# Antibody substitutions at a helix-and-loop surface of an ArsR regulator

The binder, an antibody Fv, covered a surface of helices and adjoining loops on an ArsR-family transcriptional regulator from Pyrobaculum. Charged side chains lay there beside exposed backbone and small hydrophobic patches.

Target sequence: MARAKSATSLSDPRRAEILKLIEENGPLTQSQIAKAMGMTWGQVQWHLYVLERDRKVRRVVKDGVTYYVSANASIDLLLE

Starting Fv: VH: EVQLVESGGGLVQPGGSLRLSCAASGFTISSTLMTWVRQAPGKGLEWVSVITSSGSTNYADSVKGRFTISRHNSKNTLFLQMNSLRAEDTAVYYCARRGNNFGRPVWGQGTTVTVSS VL: DIQMTQSPSSLSASVGDRVTITCRASQSISKRLNWYQQKPGKAPKLLIFAASLLTTGAPSRFSGSGSGTDFTLTISSLQPEDFATYYCQQYDDDGKTTFGQGTKLEIK

Folding the sequences together gives this model.
Amino acid sequence: MARAKSATSLSDPRRAEILKLIEENGPLTQSQIAKAMGMTWGQVQWHLYVLERDRKVRRVVKDGVTYYVSANASIDLLLE
Amino acid sequence: EVQLVESGGGLVQPGGSLRLSCAASGFTISSTLMTWVRQAPGKGLEWVSVITSSGSTNYADSVKGRFTISRHNSKNTLFLQMNSLRAEDTAVYYCARRGNNFGRPVWGQGTTVTVSS
Amino acid sequence: DIQMTQSPSSLSASVGDRVTITCRASQSISKRLNWYQQKPGKAPKLLIFAASLLTTGAPSRFSGSGSGTDFTLTISSLQPEDFATYYCQQYDDDGKTTFGQGTKLEIK
């Protein structure tokens, strides 16, 4: 039951595109994702919540700014 | 600070060989996609080669079989071995990190290769 | 292989003008497109990544748009320091990349 919920997190094509955007372009803020996707901040917030819940992305804070990165991002690159 | 510094360019005769180096600092090259890009005098940018984090390589058709990309992970250094050089290989050669999910694009200053008799 | 066709190849404009440069991919590349500015004797400098995201420190007069095959770089009010050559670059999952042929932006 829990695995079926995880397996469906990328069934939404827009959410899958958000994940790919993050994977291809490194650390991104929620506002950057919203701009790239043509979505509202709140729409992106929901998708990021789902992706983070399913451990596809992580949040990191640098200099007071919250970034989203893929779950497998290197810590060295996060310090850039 | 993230930096790439190329070296090893120079004047070489057609048919000759040259090895370019690219020293990286501020990040680990084995974690990223590293590329060589060249620019002939007065011309546009031309992709030459890539090495992925897993070590897979690919080459532009114009250099395949003559050029070899490689890296030395403990020295954090990228290399381009250029053999059977031709006049059309004359260019500024840039080392670049091609952006991916682990970082944004970064370019070195370039090193000049001149192939002339 | 993906071909990138950049238009125009050169452009003359005056300070204050709105400038538009286009780039077309031979097949869909989603948002996998960067824009670079290059001044003579210098390495290319990233302006726009992911088709529309402005690099930190780049002037806000630069904007990018597009997805799929058709992409646009816009300078809303041209400044003297913007006279340079501009390149689009596509990148794919296997590490290959292709540049457009460039657009030289000159002072009128």

All structures and binding effects were computed from models of the complex, and none was measured. Residues are numbered sequentially along each chain, not by an antibody scheme. Each mutant was made from, and compared with, the best design so far, called the incumbent.

## CDR-H3 and the target loops

Heavy-chain p.Phe102Gly and p.Gly103Ser altered CDR-H3, where Phe102 lay against target Asn72, Ala73, Ser74 and Leu77, and Gly103 grazed target Gly26, Leu77 and Glu80. Computed binding was about the same, and the incumbent stayed. Gly102 formed a backbone hydrogen bond with target Gly26 and Ser103 rested on target Leu77, possibly offsetting the lost ring.

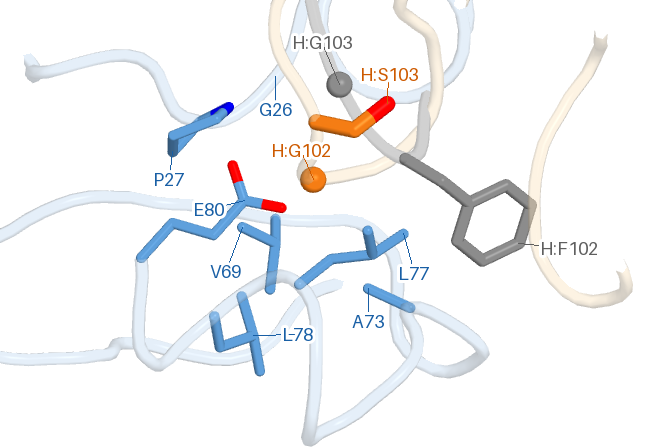
Heavy-chain p.Phe102Gly and p.Gly103Ser near target Gly26, Ala73 and Leu77, with old side chains gray, new ones orange and target residues blue. Throughout, dashed lines are the polar contacts of just the one model drawn; some don't hold up in repeat predictions, and the text doesn't count them.

Heavy-chain p.Phe102Tyr added a hydroxyl to the same ring. It came with heavy-chain p.Phe27Ile and light-chain p.Ala50Arg, at residues that brushed target Leu77 and target Leu21 and Asn25, respectively. The mutant ranked worse. It could not be placed reliably on the target, leaving the cause unresolved.

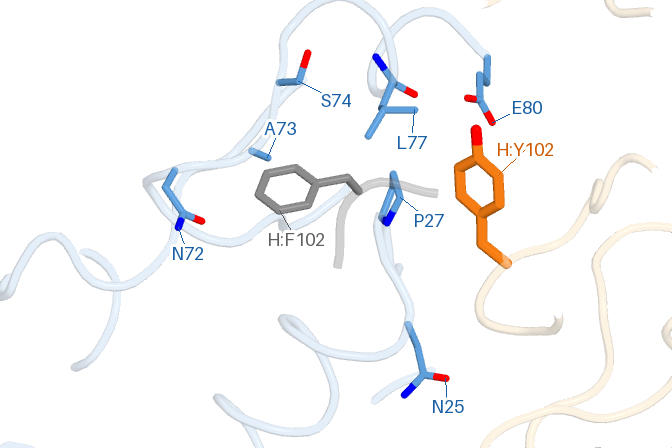
Heavy-chain p.Phe102Tyr, laid onto the earlier pose, near target Asn72, Ala73, Ser74 and Leu77.

Heavy-chain p.Arg104Leu replaced an arginine hydrogen-bonded to the backbone of target Pro27, while light-chain p.Ala50Thr enlarged the CDR-L2 residue beside target Leu21 and Asn25. Computed binding went down sharply, and no dependable pose emerged. Leucine's side chain cannot donate that hydrogen bond, although crowding by threonine might also have contributed.

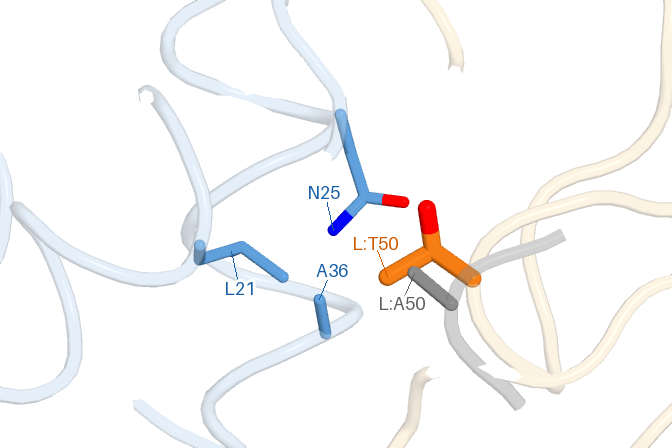
Light-chain p.Ala50Thr near target Leu21, Asn25 and Ala36.

Heavy-chain p.Arg104Trp changed only the arginine bonded to target Pro27. The calculation strongly disfavored it. No trustworthy contacts were available, but the result suggested that a bulky, neutral ring could not stand in for a flexible, positively charged side chain.

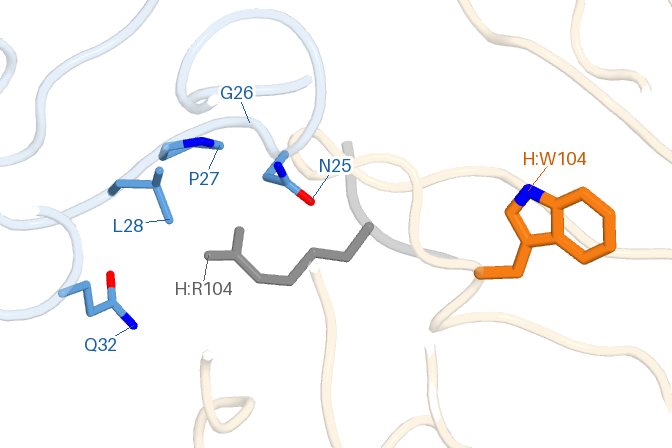
Heavy-chain p.Arg104Trp, laid onto the earlier pose, near target Pro27, Leu28 and Gln32.

Heavy-chain p.Arg104Leu was next paired with heavy-chain p.Asn100Asp, at a residue sharing a backbone hydrogen bond with target Gly26. This mutant ranked far worse, and its placement was uncertain. Both substitutions made the loop more negative, which may have suited nearby target Glu23 and Glu24 poorly.

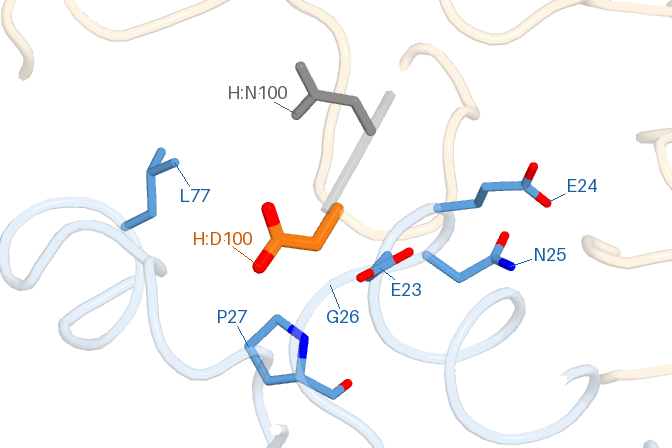
Heavy-chain p.Asn100Asp, laid onto the earlier pose, near target Glu23, Glu24 and Gly26.

Heavy-chain p.Asn100Gly alone removed the side chain from that backbone partner of target Gly26. The modelled interface improved, and the mutant became the incumbent. Gly100 only skimmed target Glu24 through Pro27. Heavy-chain Asn101 lost its hydrogen bond to target Ser70, and heavy-chain Phe102 left target Asn72 and Ala73. These losses did not explain the gain, though glycine may have eased strain in the loop.

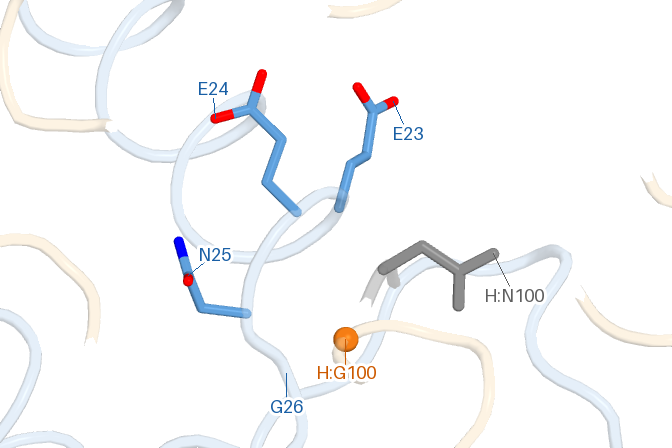
Heavy-chain p.Asn100Gly near target Glu23, Glu24, Asn25 and Gly26.

## CDR-H3 and the surrounding contacts

Heavy-chain p.Ser31Asn and p.Phe102Gln were combined with light-chain p.Lys31Ile. Both heavy-chain residues had grazed target Leu77, and Ser31 also target Ser74. The CDR-L1 lysine had formed a salt bridge with target Glu17 and leaned on target Ala36. Computed binding went up, and all three substitutions were carried forward. Gln102 packed against target Leu77, Asn31 made no steady contact, and Ile31 still met target Ala36. Light-chain Asp93 also no longer sat close to the like-charged target Glu24. The salt bridge thus appeared dispensable, but no single substitution could be credited.

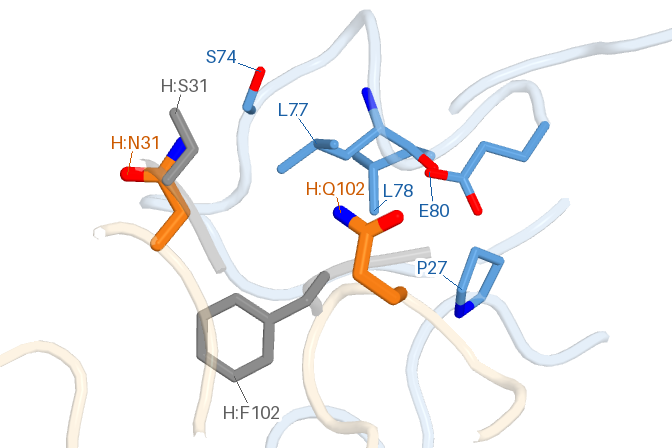
Heavy-chain p.Phe102Gln and p.Ser31Asn near target Pro27, Ser74 and Leu77.

Heavy-chain p.Asn101Leu replaced a residue that touched target Ala73 and shared a backbone hydrogen bond with target Glu23. The mutant ranked level with the incumbent and was not kept. Leucine retained the bond and lay against target Glu23, Ser70 and Ala73. Light-chain Asp93 gained a salt bridge with target Lys20 but approached target Glu24, while light-chain Arg32 and Tyr91 lost contacts with target Glu24 and Asn25, respectively. Gains and losses plausibly cancelled.

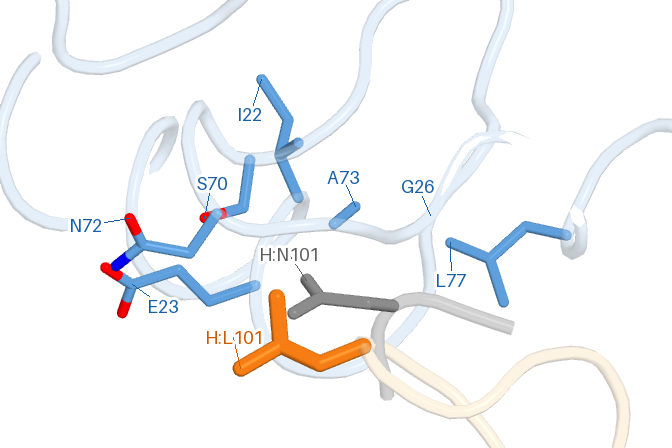
Heavy-chain p.Asn101Leu near target Glu23, Ser70 and Ala73.

Heavy-chain p.Arg104Leu and light-chain p.Ala50Thr recurred in this background, where the arginine only brushed target Asn25 and the alanine still bordered target Leu21 and Asn25. The pair was expected to hurt binding greatly and gave no reliable pose. Such faint contacts could not account for the loss, so the arginine's charge or its influence on loop shape may have mattered.

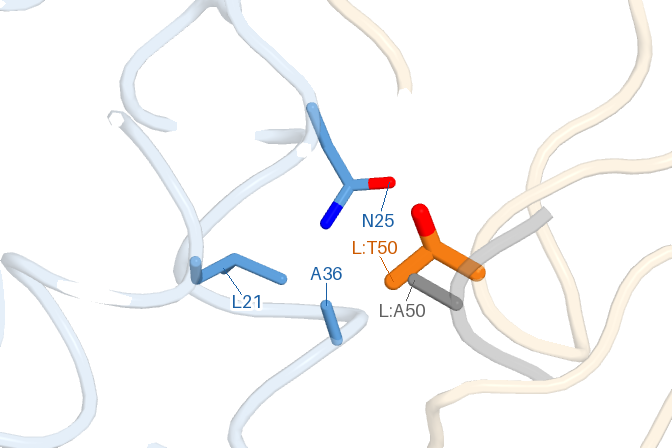
Light-chain p.Ala50Thr beside target Leu21, Asn25 and Ala36.

Heavy-chain p.Asn101Ser shortened the residue contacting target Glu23 and Ala73. Computed binding held steady, and the incumbent remained. Serine kept the backbone bond and packed against target Glu23, while heavy-chain Gln102 gained contact with target Ala73 and hydrogen bonds to the backbone of target Asn72 and Ser74. As with leucine, the tolerance suggested that this position worked mainly through its backbone in this pose.

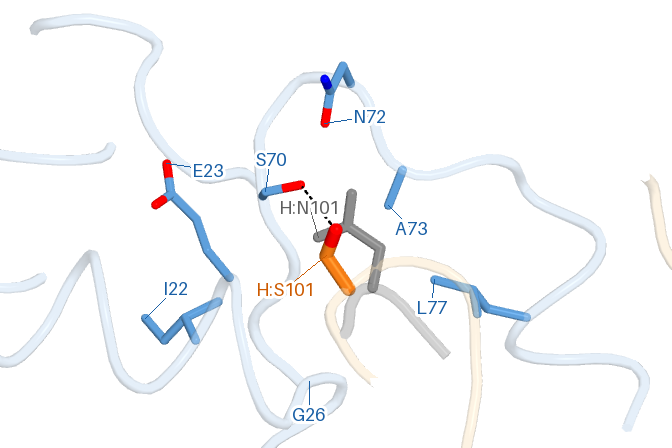
Heavy-chain p.Asn101Ser near target Glu23, Asn72 and Ala73.

## The light-chain face and the adjoining heavy-chain loop

Light-chain p.Ile31Val trimmed the side chain resting on target Ala36. The calculation showed no clear preference, so isoleucine stayed. Valine reached target Leu21 and Ala36 only lightly, implying that close packing here contributed little.

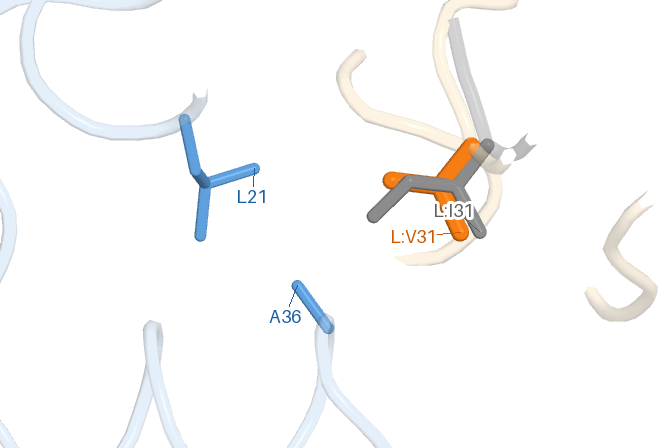
Light-chain p.Ile31Val near target Leu21 and Ala36.

Heavy-chain p.Gly103Arg replaced a glycine without steady target contact, and light-chain p.Tyr91Glu replaced a CDR-L3 tyrosine hydrogen-bonded to target Asn25. The mutant ranked about the same and was set aside. Arg103 lay against target Leu77, whereas Glu91 found no lasting partner. Light-chain Arg32 lost its packing against target Glu24, and light-chain Asp93 came near both target Lys20 and Glu24. The new contacts may have balanced those lost.

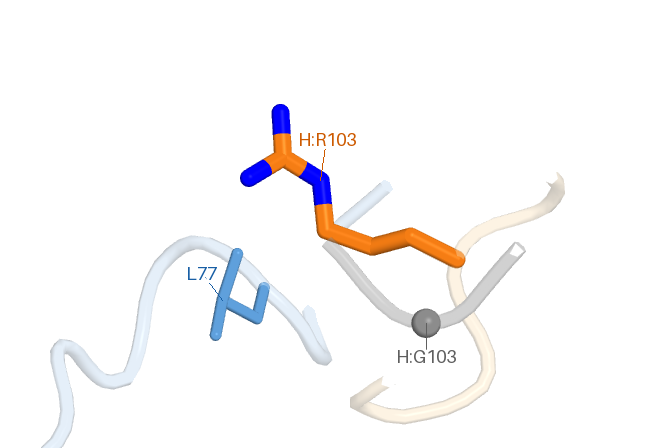
Heavy-chain p.Gly103Arg near target Leu77, with the old binder laid onto the new pose.

Heavy-chain p.Gly100Thr accompanied light-chain p.Phe49Leu. In the incumbent, the glycine shared a backbone hydrogen bond with target Gly26, and the framework phenylalanine covered target Asn25 and Leu28. The modelled interface deteriorated markedly. Thr100 lost the bond, Leu49 reached target Asn25 but not Leu28, and light-chain Arg32 no longer packed against target Glu24. A branched residue restricting the loop, the missing aromatic surface, or both could have been responsible.

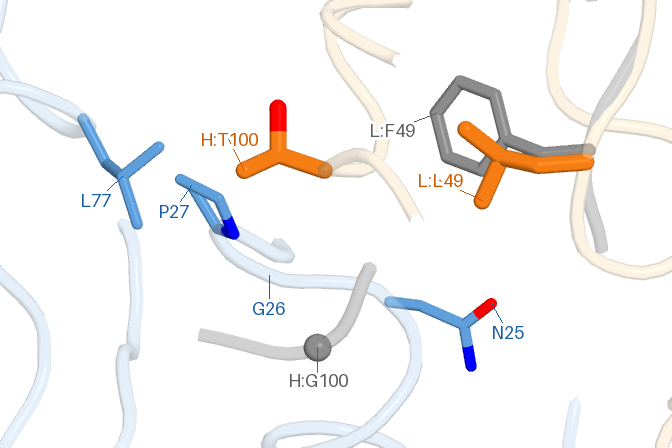
Heavy-chain p.Gly100Thr and light-chain p.Phe49Leu near target Asn25, Gly26 and Leu77, with the old binder laid onto the new pose.

## CDR-H3 and the target's C-terminal segment

Heavy-chain p.Gly103Asn and p.Pro105Ala changed CDR-H3 residues that had no persistent target contact. The calculation favored the pair, making this mutant the incumbent. Asn103 merely grazed target Glu80 and Ala105 made no steady contact, but the pose shifted. Heavy-chain Asn101 traded its backbone bond with target Glu23 for a hydrogen bond to the backbone of target Pro27. Heavy-chain Asn31 and Arg104 settled against target Ser74 and Leu77, respectively, while light-chain Arg32 lost its packing against target Glu24. Because glycine and proline strongly influence backbone shape, the benefit probably came from a rearranged loop.

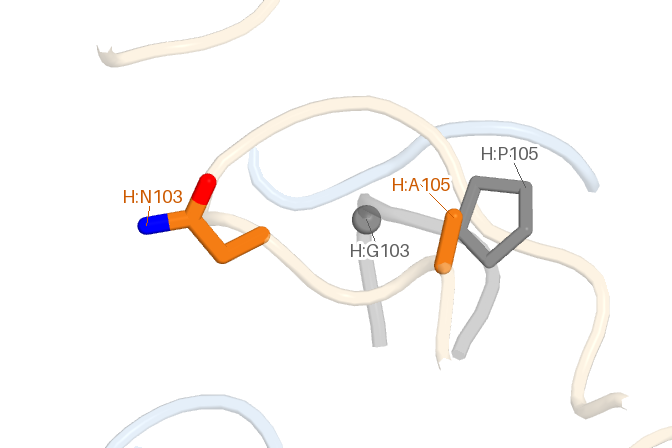
Heavy-chain p.Gly103Asn and p.Pro105Ala, with the old binder laid onto the new pose and no target residue close enough to draw.

Heavy-chain p.Ser56Gly, at a CDR-H2 position without steady contact, came with heavy-chain p.Asn101Leu, whose asparagine now hydrogen-bonded to target Gln32 and the Pro27 backbone. Computed binding went down. Leucine touched target Pro27, Lys62, Tyr67 and Glu80, and heavy-chain Arg104 came off target Leu77. Leucine had been tolerated earlier, but the shifted pose apparently relied on polar bonds that its side chain could not make.

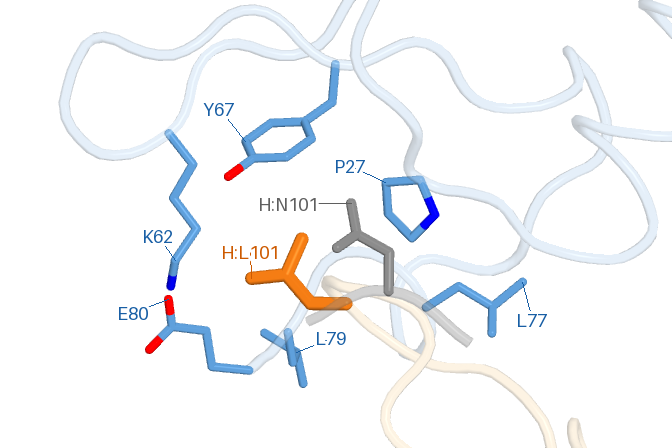
Heavy-chain p.Asn101Leu near target Pro27, Lys62, Tyr67 and Glu80, with the old binder laid onto the new pose.

Heavy-chain p.Asn101His and p.Gln102Gly replaced that same asparagine and a glutamine that now packed against and hydrogen-bonded to target Tyr67. Computed binding was essentially unchanged, and neither was kept. His101 rested on target Leu77, and Gly102 formed a backbone hydrogen bond with target Asn25. The loop's polar contacts therefore seemed replaceable when suitable alternatives formed.

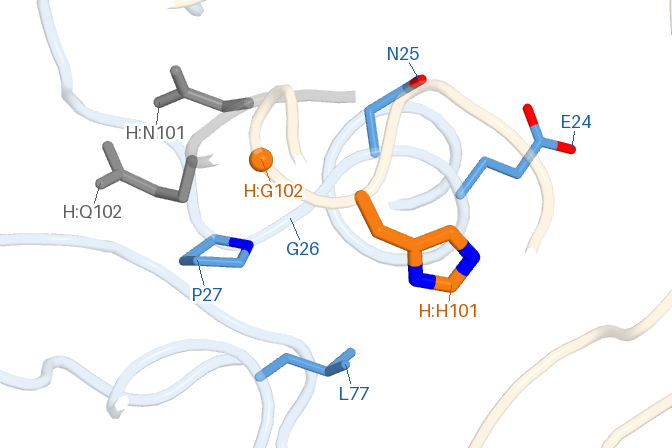
Heavy-chain p.Asn101His and p.Gln102Gly near target Asn25, Pro27 and Leu77, with the old binder laid onto the new pose.

Heavy-chain p.Arg97Phe and p.Arg98Asn were joined by light-chain p.Phe49Tyr. Arg97 had formed a salt bridge with target Glu80, Arg98 had no steady target partner, and Phe49 had covered target Asn25 and Leu28. The mutant ranked far worse. Tyr49 preserved that packing, but Phe97 met target Leu77 in place of the salt bridge. Heavy-chain Val2 and Asn31 lost target Glu80 and Ser74, respectively, and heavy-chain Asn101 switched its bond from target Pro27 to Gly26. Removing positive charge near the acidic C-terminus was a likely cause, although it was not isolated.

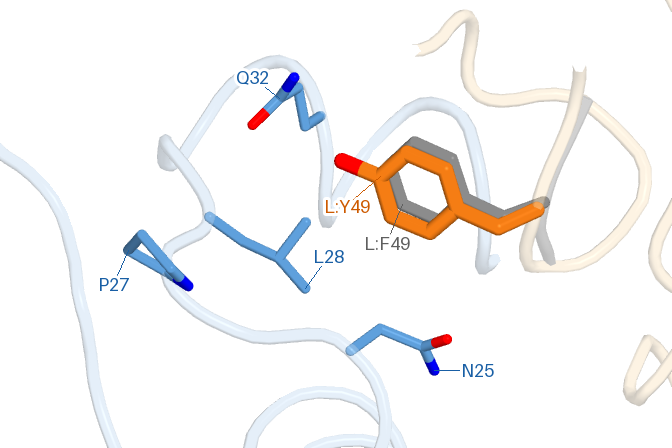
Light-chain p.Phe49Tyr near target Asn25, Pro27, Leu28 and Gln32.

Heavy-chain p.Thr28Val and p.Arg104Thr were combined with light-chain p.Tyr91Asn. Thr28, in CDR-H1, had hydrogen-bonded to target Asp76, and Arg104 had lain against target Pro27 and Leu77. Tyr91 had touched target Glu24 and bonded to target Asn25. The modelled interface deteriorated. Val28, lacking the hydroxyl, only brushed target Asp76, neither Thr104 nor Asn91 held a contact, and heavy-chain Asn101 lost its bond to target Pro27. Shorter reach and lost hydrogen bonds may both have contributed.

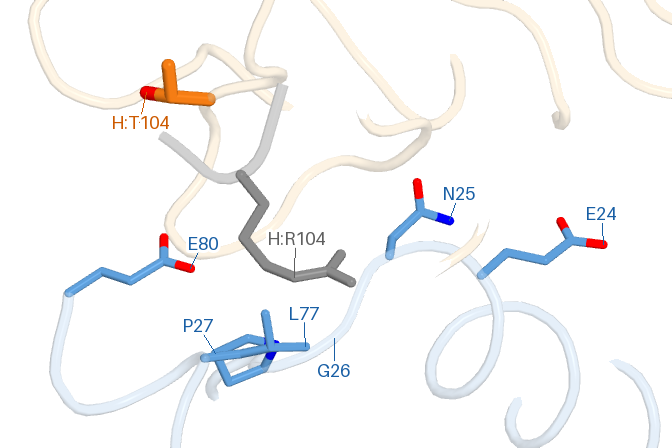
Heavy-chain p.Arg104Thr near target Asn25, Pro27 and Leu77.

## The whole interface

The best design carried heavy-chain p.Ser31Asn, p.Asn100Gly, p.Phe102Gln, p.Gly103Asn and p.Pro105Ala, with light-chain p.Lys31Ile. It ranked far better than the starting Fv, and its interface was predicted with confidence.

Final Fv: VH: EVQLVESGGGLVQPGGSLRLSCAASGFTISNTLMTWVRQAPGKGLEWVSVITSSGSTNYADSVKGRFTISRHNSKNTLFLQMNSLRAEDTAVYYCARRGGNQNRAVWGQGTTVTVSS VL: DIQMTQSPSSLSASVGDRVTITCRASQSISIRLNWYQQKPGKAPKLLIFAASLLTTGAPSRFSGSGSGTDFTLTISSLQPEDFATYYCQQYDDDGKTTFGQGTKLEIK

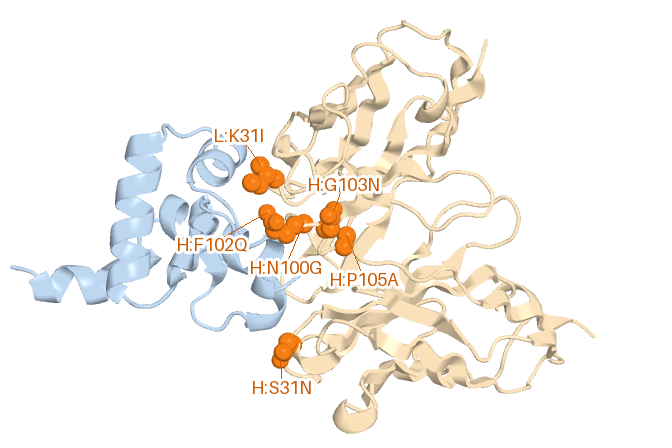
The whole final complex, with the target pale blue, the binder pale orange and side chains that differ from the start as orange spheres.

On the heavy chain, the predictions favored a positively charged CDR-H3, with Arg97 paired with target Glu80 and the long side chain of Arg104 across target Pro27 and Leu77. They also favored glycine at 100 and the Asn103–Ala105 pair, probably for loop shape. Polar heavy-chain residues supplied hydrogen bonds: Thr28 to target Asp76, Asn31 to target Ser74, Asn101 to target Pro27 and Gln32, and Gln102 to target Tyr67. Heavy-chain positions 101 to 103 accepted varied side chains, depending on the pose and accompanying substitutions.

On the light chain, the favored design placed aromatic Phe49 over target Asn25 and Leu28, and Tyr91 against target Glu24 and Asn25. Aliphatic Leu53 covered target Gln32, Lys35 and Ala36, and either isoleucine or valine served at light-chain position 31. Light-chain Arg32 and Asp93 formed salt bridges with target Glu24 and Lys20, respectively, though each also lay near a like charge.

The predictions argued most consistently against replacing heavy-chain Arg104. With less certainty, because the substitutions came in groups, they disfavored removing heavy-chain Arg97 and Arg98, placing aspartate or threonine at heavy-chain position 100, enlarging light-chain Ala50, or losing the aromatic ring at light-chain position 49.